The binder covers a surface of the TonB C-terminal domain-containing protein from Pseudoalteromonas that comprises a strand rich in nonpolar side chains, a proline-containing loop and parts of the surrounding helices, edged with lysines.

Target sequence: MKTYFSLSIAAFALLAGCSQLPNTSTSNSTDALDLRDNKNAAEQLWTLKHATKPIYPKAALIAKQTGCARFVITIDNQGNTIDIRFVESFPEGLFVDVSRESLKSWQWQASTSNSESQAIIRTVQLDYFMKEAVNIDAAKAFCTI

Starting minibinder, 73 residues: QEEEEGEEETFYFVTSEQLKNGKALVWLAPIPLTKKQEESDDETVEYEAEQKEIEGDPWDLAPELFKELEEQQ

Folding the sequences together gives this model.
Amino acid sequence: MKTYFSLSIAAFALLAGCSQLPNTSTSNSTDALDLRDNKNAAEQLWTLKHATKPIYPKAALIAKQTGCARFVITIDNQGNTIDIRFVESFPEGLFVDVSRESLKSWQWQASTSNSESQAIIRTVQLDYFMKEAVNIDAAKAFCTI
Amino acid sequence: QEEEEGEEETFYFVTSEQLKNGKALVWLAPIPLTKKQEESDDETVEYEAEQKEIEGDPWDLAPELFKELEEQQ
């Protein structure tokens, strides 16, 4: 008798699926809260837990180049870094690929103030410093936020 | 003559993740680049780095971080 109640739940589940689509679009990374203009708020919601070190490009070492790469990322509700989008870099292109590879590994922990694990969109920048860099003044001018 | 001794270059990596308190995550590494490594087909040089958190703008703190690396050698 009670087991047949489950069959009507299946029909009800189809209706629940429809109601779930339009009303709760912030349940995963596709509806992440955009905090690109509010790093303070982003940092209050997610704390970096793990990141692999970026690799300094050999060509940059040989050419004595310092610089940076800027991205927009999504932190999903699992704390994964996804949707890594390039914004800009200095020197152009030099530090982009090594930065993207590191960012793929970045894992975040929801802060206690983020009990619902709200997914976000935020900016990140990786900086590359080398002693005796020949372009330090130009890089500092570009890379200082 | 076996190998030419490479000139040691000291450098480090810093991420400019500007935290609420102005902190940044830093990977400090003395990565020597030898002439053998310069001539290899590898696009990267393997290295070990100390991961730490610093307070302030890495672009202002870089000289101090390099001095720290040199004192560890």

All structures and binding effects described here are computed, and only experiments could confirm them. Replacements are always in the binder, and the residues they contact belong to the target. Each mutant is built on, and compared with, the best design so far; its replacements are carried forward only where stated.

## Mutant 1

Gln18→Tyr + Ala62→Arg alters a first-strand glutamine that grazes Lys39, Glu43 and Arg122, and a second-helix alanine resting on Phe129. In the prediction, the pair seems inconsequential for binding. Tyr18 remains peripheral, while Arg62 adds Ile136 and hydrogen bonds to the backbone of Met130 and Lys131. The cost of immobilizing arginine may offset these gains.

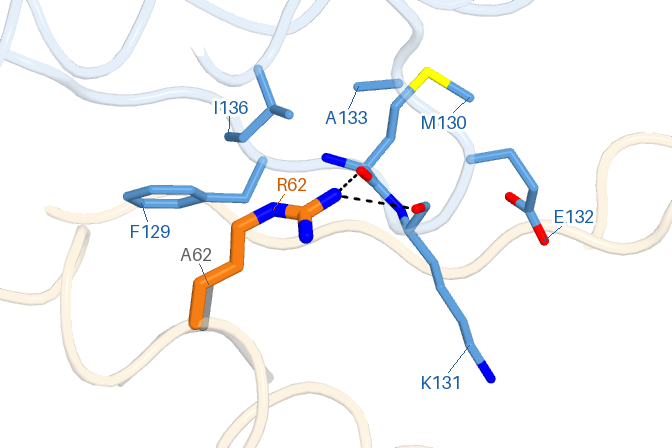
Ala62→Arg, with the old side chain gray, the new one orange, and target residues including Phe129, Met130, Lys131 and Ile136 blue. Here and below, any dashes link polar atoms that lie close in one sampled model; some don't hold up in repeat predictions, and the text doesn't count them.

## Mutant 2

Glu17→Leu + Tyr47→Phe changes a strand glutamate salt-bridged to Arg122 and a loop tyrosine that touches Lys53 and Ile55 and hydrogen-bonds to the Pro54 backbone. As far as predicted binding goes, the pair is neutral. Leu17 meets Trp108, while Phe47 holds only Lys53. New nonpolar contact may balance the lost polar bonds.

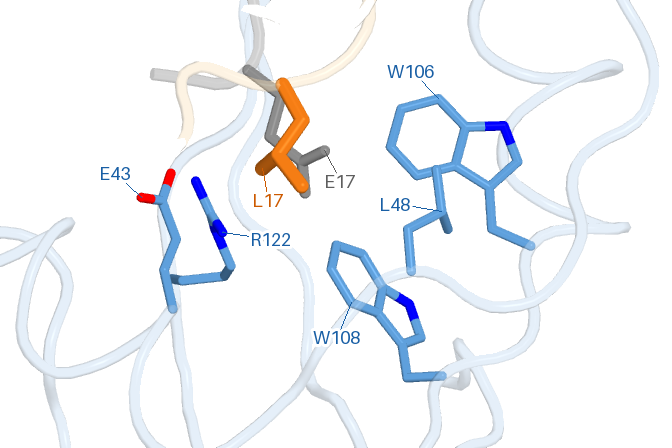
Glu17→Leu near target Trp106, Trp108 and Arg122.

## Mutant 3

Glu17→Arg + Phe66→Asp reverses the charge facing Arg122 and removes a second-helix ring lying against Phe129, Met130 and Lys131. On a first computed look, the pair seems binding-neutral. Arg17 makes only glancing contacts, and Asp66 retains just Lys131. Binder Thr10 and Gln18 now reach Met130 and Trp108, respectively, perhaps compensating.

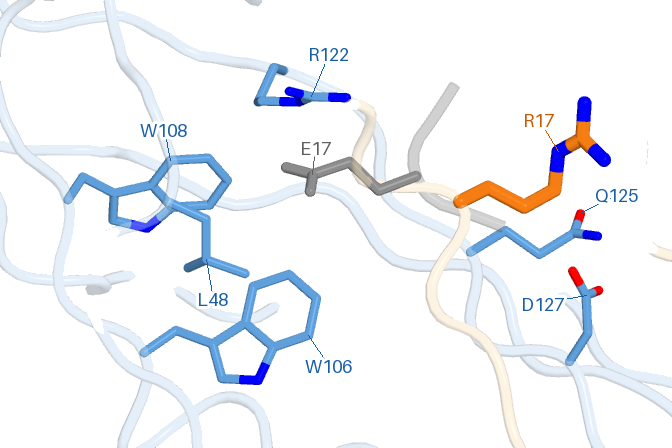
Glu17→Arg near target Arg122, Gln125 and Asp127.

## Mutant 4

Tyr12→Leu + Pro58→Phe replaces a strand tyrosine that brushes Tyr56 and Phe129, and a second-helix proline touching Phe129. The sequence is predicted to bind with unchanged tightness. Leu12 settles against Tyr56 and Phe58 adds Asp127, but binder Trp59 loses Ile136, suggesting that contact is mostly redistributed.

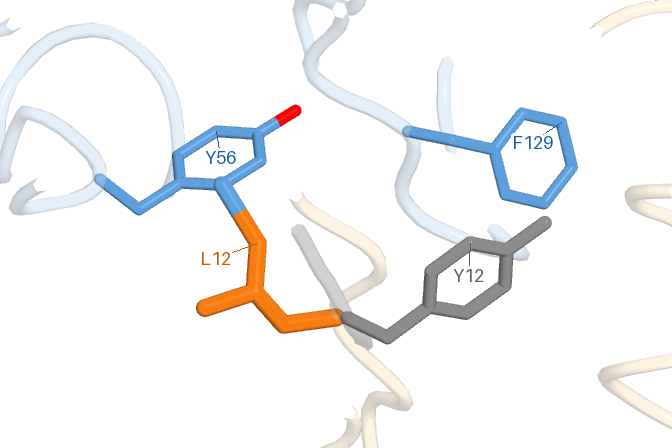
Tyr12→Leu beside target Tyr56 and Phe129.

## Mutant 5

Phe13→Lys + Tyr47→Glu puts charges in place of a strand ring touching Tyr56 and a loop ring spanning Lys53 to Ile55. Modelled in the best design so far, the pair seems strongly unfavorable to binding. No reliable bound arrangement emerges. Charges probably suit this largely nonpolar stretch poorly, although the two effects cannot be separated.

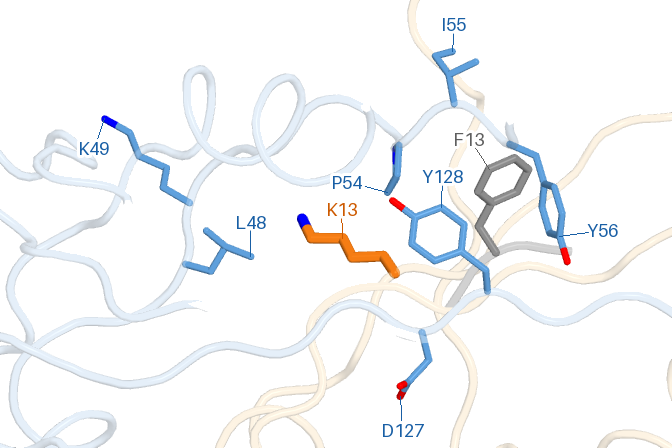
Phe13→Lys, laid onto the earlier design's pose, near target Pro54, Tyr56 and Tyr128.

## Mutant 6

Glu38→Trp + Trp59→His changes a first-helix contact with Ile62 and a second-helix tryptophan that hydrogen-bonds to Asp127 amid Thr66, Phe129, Ile136 and nearby residues. For computed binding, the pair is neutral. Trp38 still meets Ile62, whereas His59 keeps only Phe129 and Cys143. The contacts do not explain why this loss is tolerated.

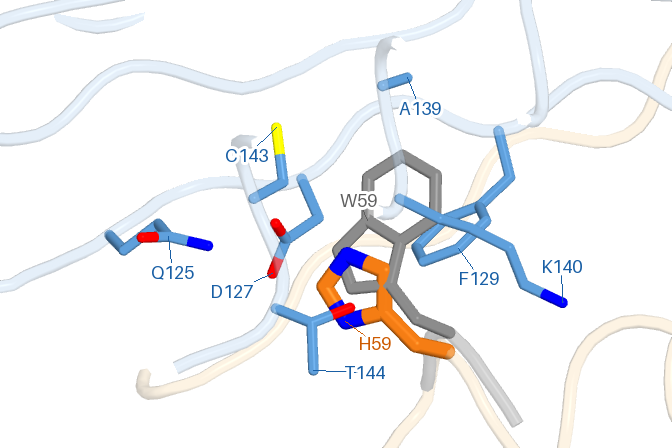
Trp59→His near target Asp127, Phe129 and Cys143.

## Mutant 7

Tyr12→Thr + Leu19→His alters two strand residues, the first skimming Tyr56 and Phe129, the second Glu43. At a glance, the prediction looks binding-neutral. Thr12 sits more firmly against Phe129, and His19 against Glu43, but these contacts may bury too little surface to matter.

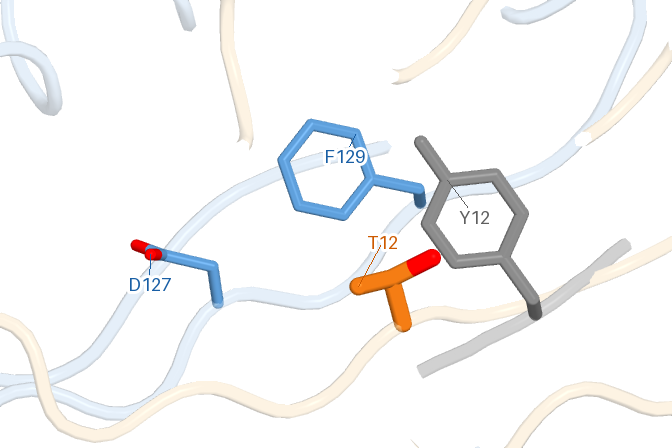
Tyr12→Thr near target Asp127 and Phe129.

## Mutant 8

Tyr12→Glu + Tyr47→Phe places an acid at the position skimming Tyr56 and Phe129 and removes the hydroxyl bonded to the Pro54 backbone. The sequence is predicted to bind far more loosely, and the binder cannot be placed with confidence. Since Phe47 is tolerated in mutant 2, as are uncharged replacements at position 12, the new charge is the likelier cause.

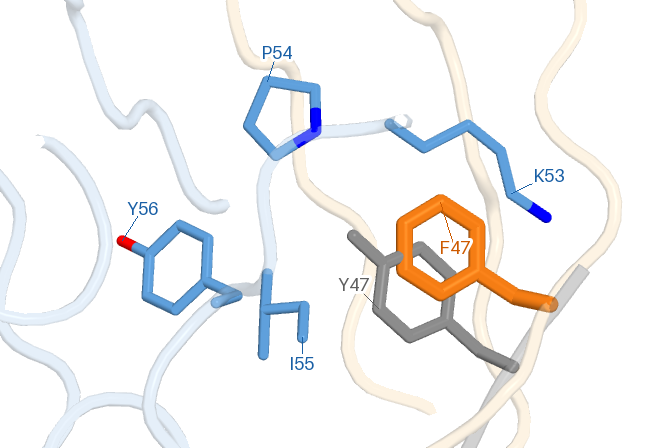
Tyr47→Phe beside target Lys53, Pro54, Ile55 and Tyr56.

## Mutant 9

Phe13→Lys + Phe66→Trp removes the ring on Tyr56 and enlarges the one on Phe129, Met130 and Lys131. The modelled pair appears unfavorable to binding. The binder shifts: Lys13 leaves Tyr56, Trp66 keeps only Phe129, and the salt bridge to Arg122 breaks. Together with mutant 5, this suggests that position 13 needs a nonpolar side chain, though neither mutant isolates it.

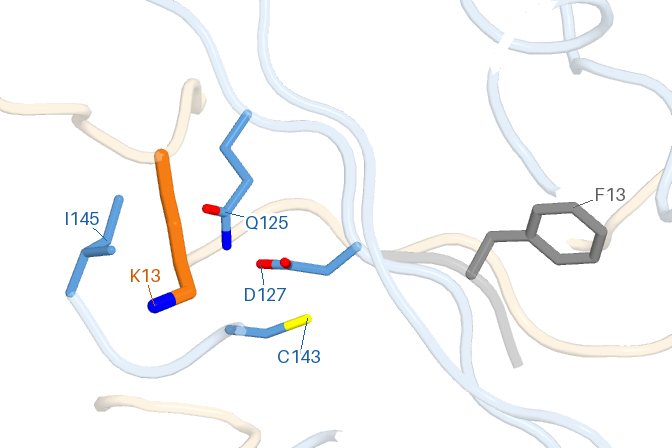
Phe13→Lys, with the old binder laid onto the new pose, near target Gln125, Asp127 and Cys143.

## Mutant 10

Lys20→Glu + Trp59→Tyr changes a strand lysine lying against target Glu43 and the tryptophan bonded to Asp127 beside Phe129. As far as predicted binding goes, the pair is beneficial, and both replacements are carried forward. Glu20 keeps a backbone hydrogen bond to Glu43 and touches Asn40. Tyr59 gives up Asp127 but retains Phe129, Ile136, Ala139, Lys140 and Cys143, and hydrogen-bonds to the Ala139 backbone. Tyrosine may fit this helical patch better, or the acid may suit nearby target Lys39.

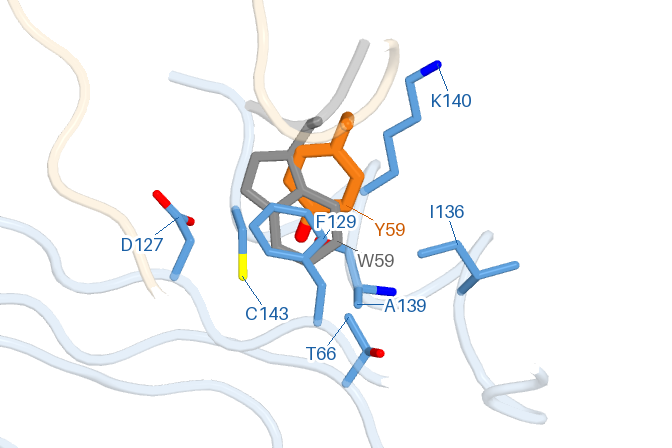
Trp59→Tyr among target Phe129, Ile136, Ala139, Lys140 and Cys143.

## Mutant 11

Val14→Phe + Glu38→Leu enlarges a strand residue that meets Phe129 through both backbone and side chain, and removes the charge against Ile62. On a computed reading, the pair seems to help binding greatly, and both are kept. Phe14 preserves the backbone pairing and offers Phe129 an aromatic partner, while Leu38 spreads across Lys58, Leu61 and Ile62. Greater nonpolar burial at either site could account for the gain.

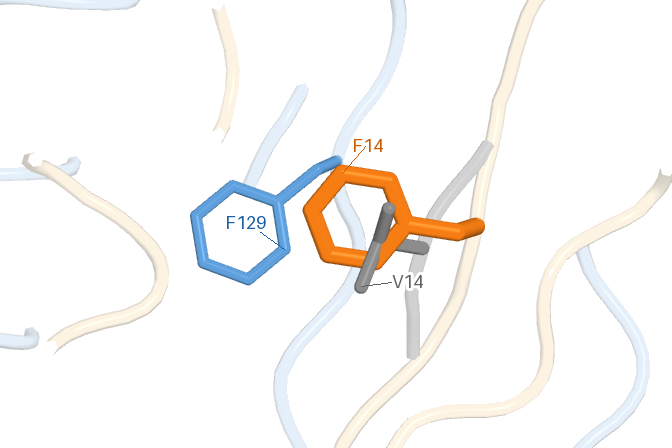
Val14→Phe against target Phe129.

## Mutant 12

Leu38→Phe + Asp42→Pro alters the leucine on Lys58, Leu61 and Ile62 and a loop aspartate whose backbone bonds to Lys58. The sequence is expected to bind much more loosely. Phe38 loses Ile62, and binder Pro42 and Ser40 lack the former hydrogen bonds to Lys58, although positions 38 and 41 form new ones. Rigid proline or the bulkier ring may distort the loop around this lysine.

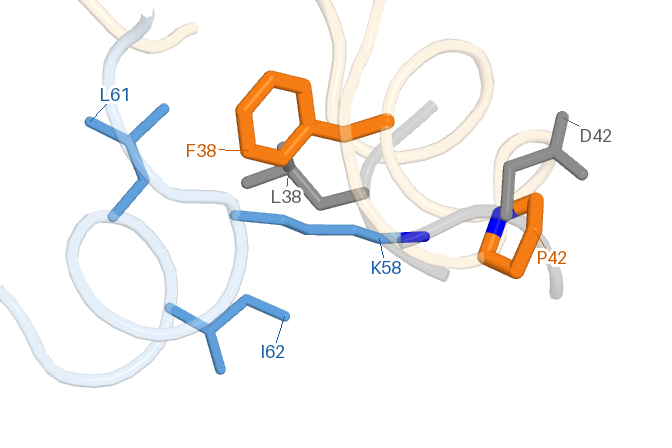
Leu38→Phe + Asp42→Pro near target Lys58, Leu61 and Ile62.

## Mutant 13

Thr15→Arg + Pro58→Tyr replaces a strand threonine, which touches Tyr128 and bonds to the Pro54 backbone, and the proline on Phe129. In the best design so far, the pair seems highly unfavorable to predicted binding. Arg15 reaches Trp106 and Leu126 but loses Tyr128 and that bond, while Tyr58 bonds to Asp127. Backbone pairing also changes, with binder Tyr12 releasing Lys131. Because position 58 accepts a ring in mutant 4, crowding by arginine is the more plausible cause.

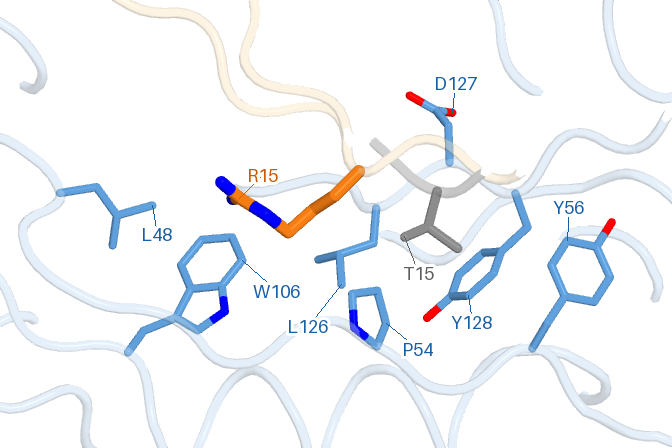
Thr15→Arg among target Pro54, Trp106, Leu126 and Tyr128.

## Mutant 14

Glu9→Gln + Phe11→Trp changes a strand glutamate salt-bridged to Lys64 and a ring lying on Leu61 and Met130. For modelled binding, the pair is severely detrimental. Gln9 has no lasting partner, and Trp11 only grazes Leu61. The missing charge pair, an oversized ring or both may be responsible.

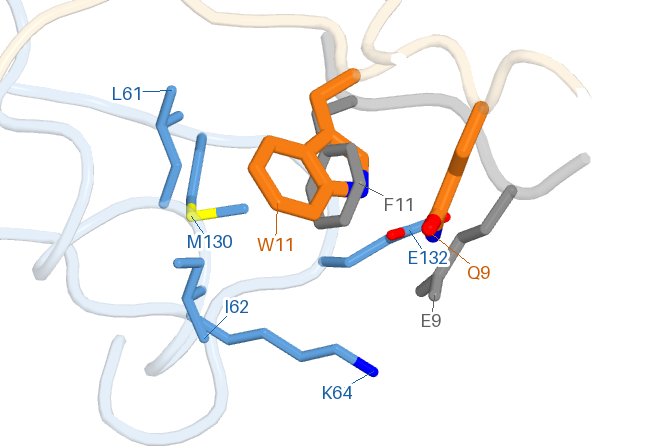
Glu9→Gln + Phe11→Trp near target Leu61, Lys64 and Met130.

## Mutant 15

Phe13→Val + Glu17→Arg shrinks the residue on Tyr56, Leu61 and Met130 and reverses a charge that pairs with Arg122 but lies close to target Glu43. The prediction suggests that the pair helps binding, and both are carried forward. Val13 stays nonpolar and retains Tyr56 and Met130. Arg17 forms a salt bridge with Glu43 and lies along Trp106 and Trp108, despite the like charge of Arg122. These contacts may contribute, but Arg17 lacks them in the neutral mutant 3, so any benefit probably depends on context.

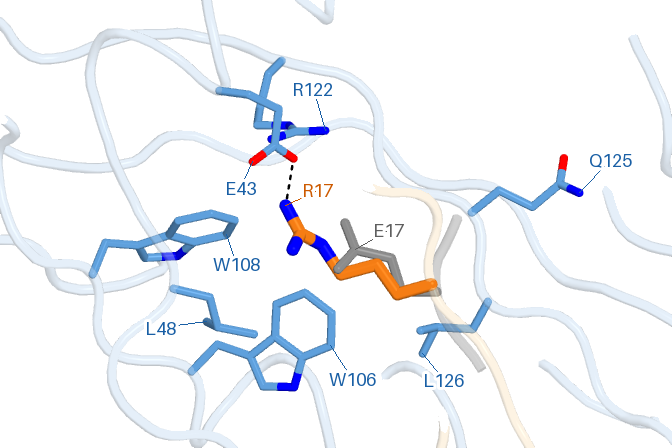
Glu17→Arg among target Glu43, Trp106, Trp108 and Arg122.

## Mutant 16

Ser16→Arg + Phe66→Trp alters a strand serine whose backbone pairs with Asp127 and the ring covering Phe129, Met130 and Lys131. The sequence is computed to bind about as tightly as before. Arg16 adds a salt bridge to Asp127 and Trp66 keeps the same partners, but binder Asp60 loses its bridge to Lys140, possibly cancelling the gain.

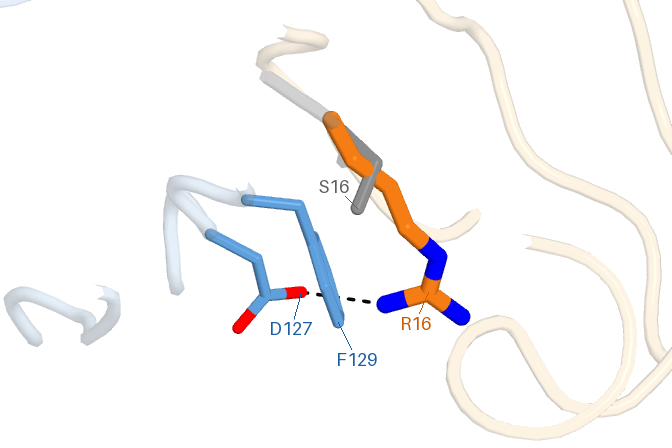
Ser16→Arg beside target Asp127 and Phe129.

## The final design and the target's preferences

The best design overall is mutant 15, which carries Phe13→Val + Val14→Phe + Glu17→Arg + Lys20→Glu + Glu38→Leu + Trp59→Tyr and is predicted to bind far better than the starting design.

Final sequence: QEEEEGEEETFYVFTSRQLENGKALVWLAPIPLTKKQLESDDETVEYEAEQKEIEGDPYDLAPELFKELEEQQ

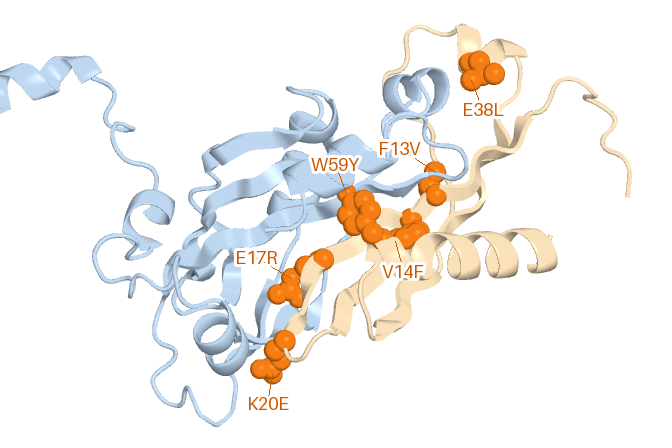
The final complex, with the target pale blue, the binder pale orange and side chains that differ from the start as orange spheres.

The predictions favor a binder strand whose backbone, at positions 12, 14 and 16, pairs with target Lys131, Phe129 and Asp127. Around it, they favor nonpolar side chains at 11 and 13, phenylalanine at 14 against Phe129, and compact threonine at 15 between Pro54 and Tyr128. On the flanks, the preferred design has leucine at 38 on Ile62, tyrosine at 59 beside Ala139, arginine at 17 facing target Glu43, an aromatic ring at 47 on Lys53, and a loop that hydrogen-bonds to Lys58.

The predictions disfavor mutants that bring charge to binder positions 12, 13, 15 or 47, combine a ring at 38 with proline at 42, or enlarge Phe11 while neutralizing Glu9. Positions 18, 19, 62 and 66 appear more permissive, and added contacts alone do not ensure better predicted binding. Because every mutant carries two replacements, these single-position preferences remain inferences.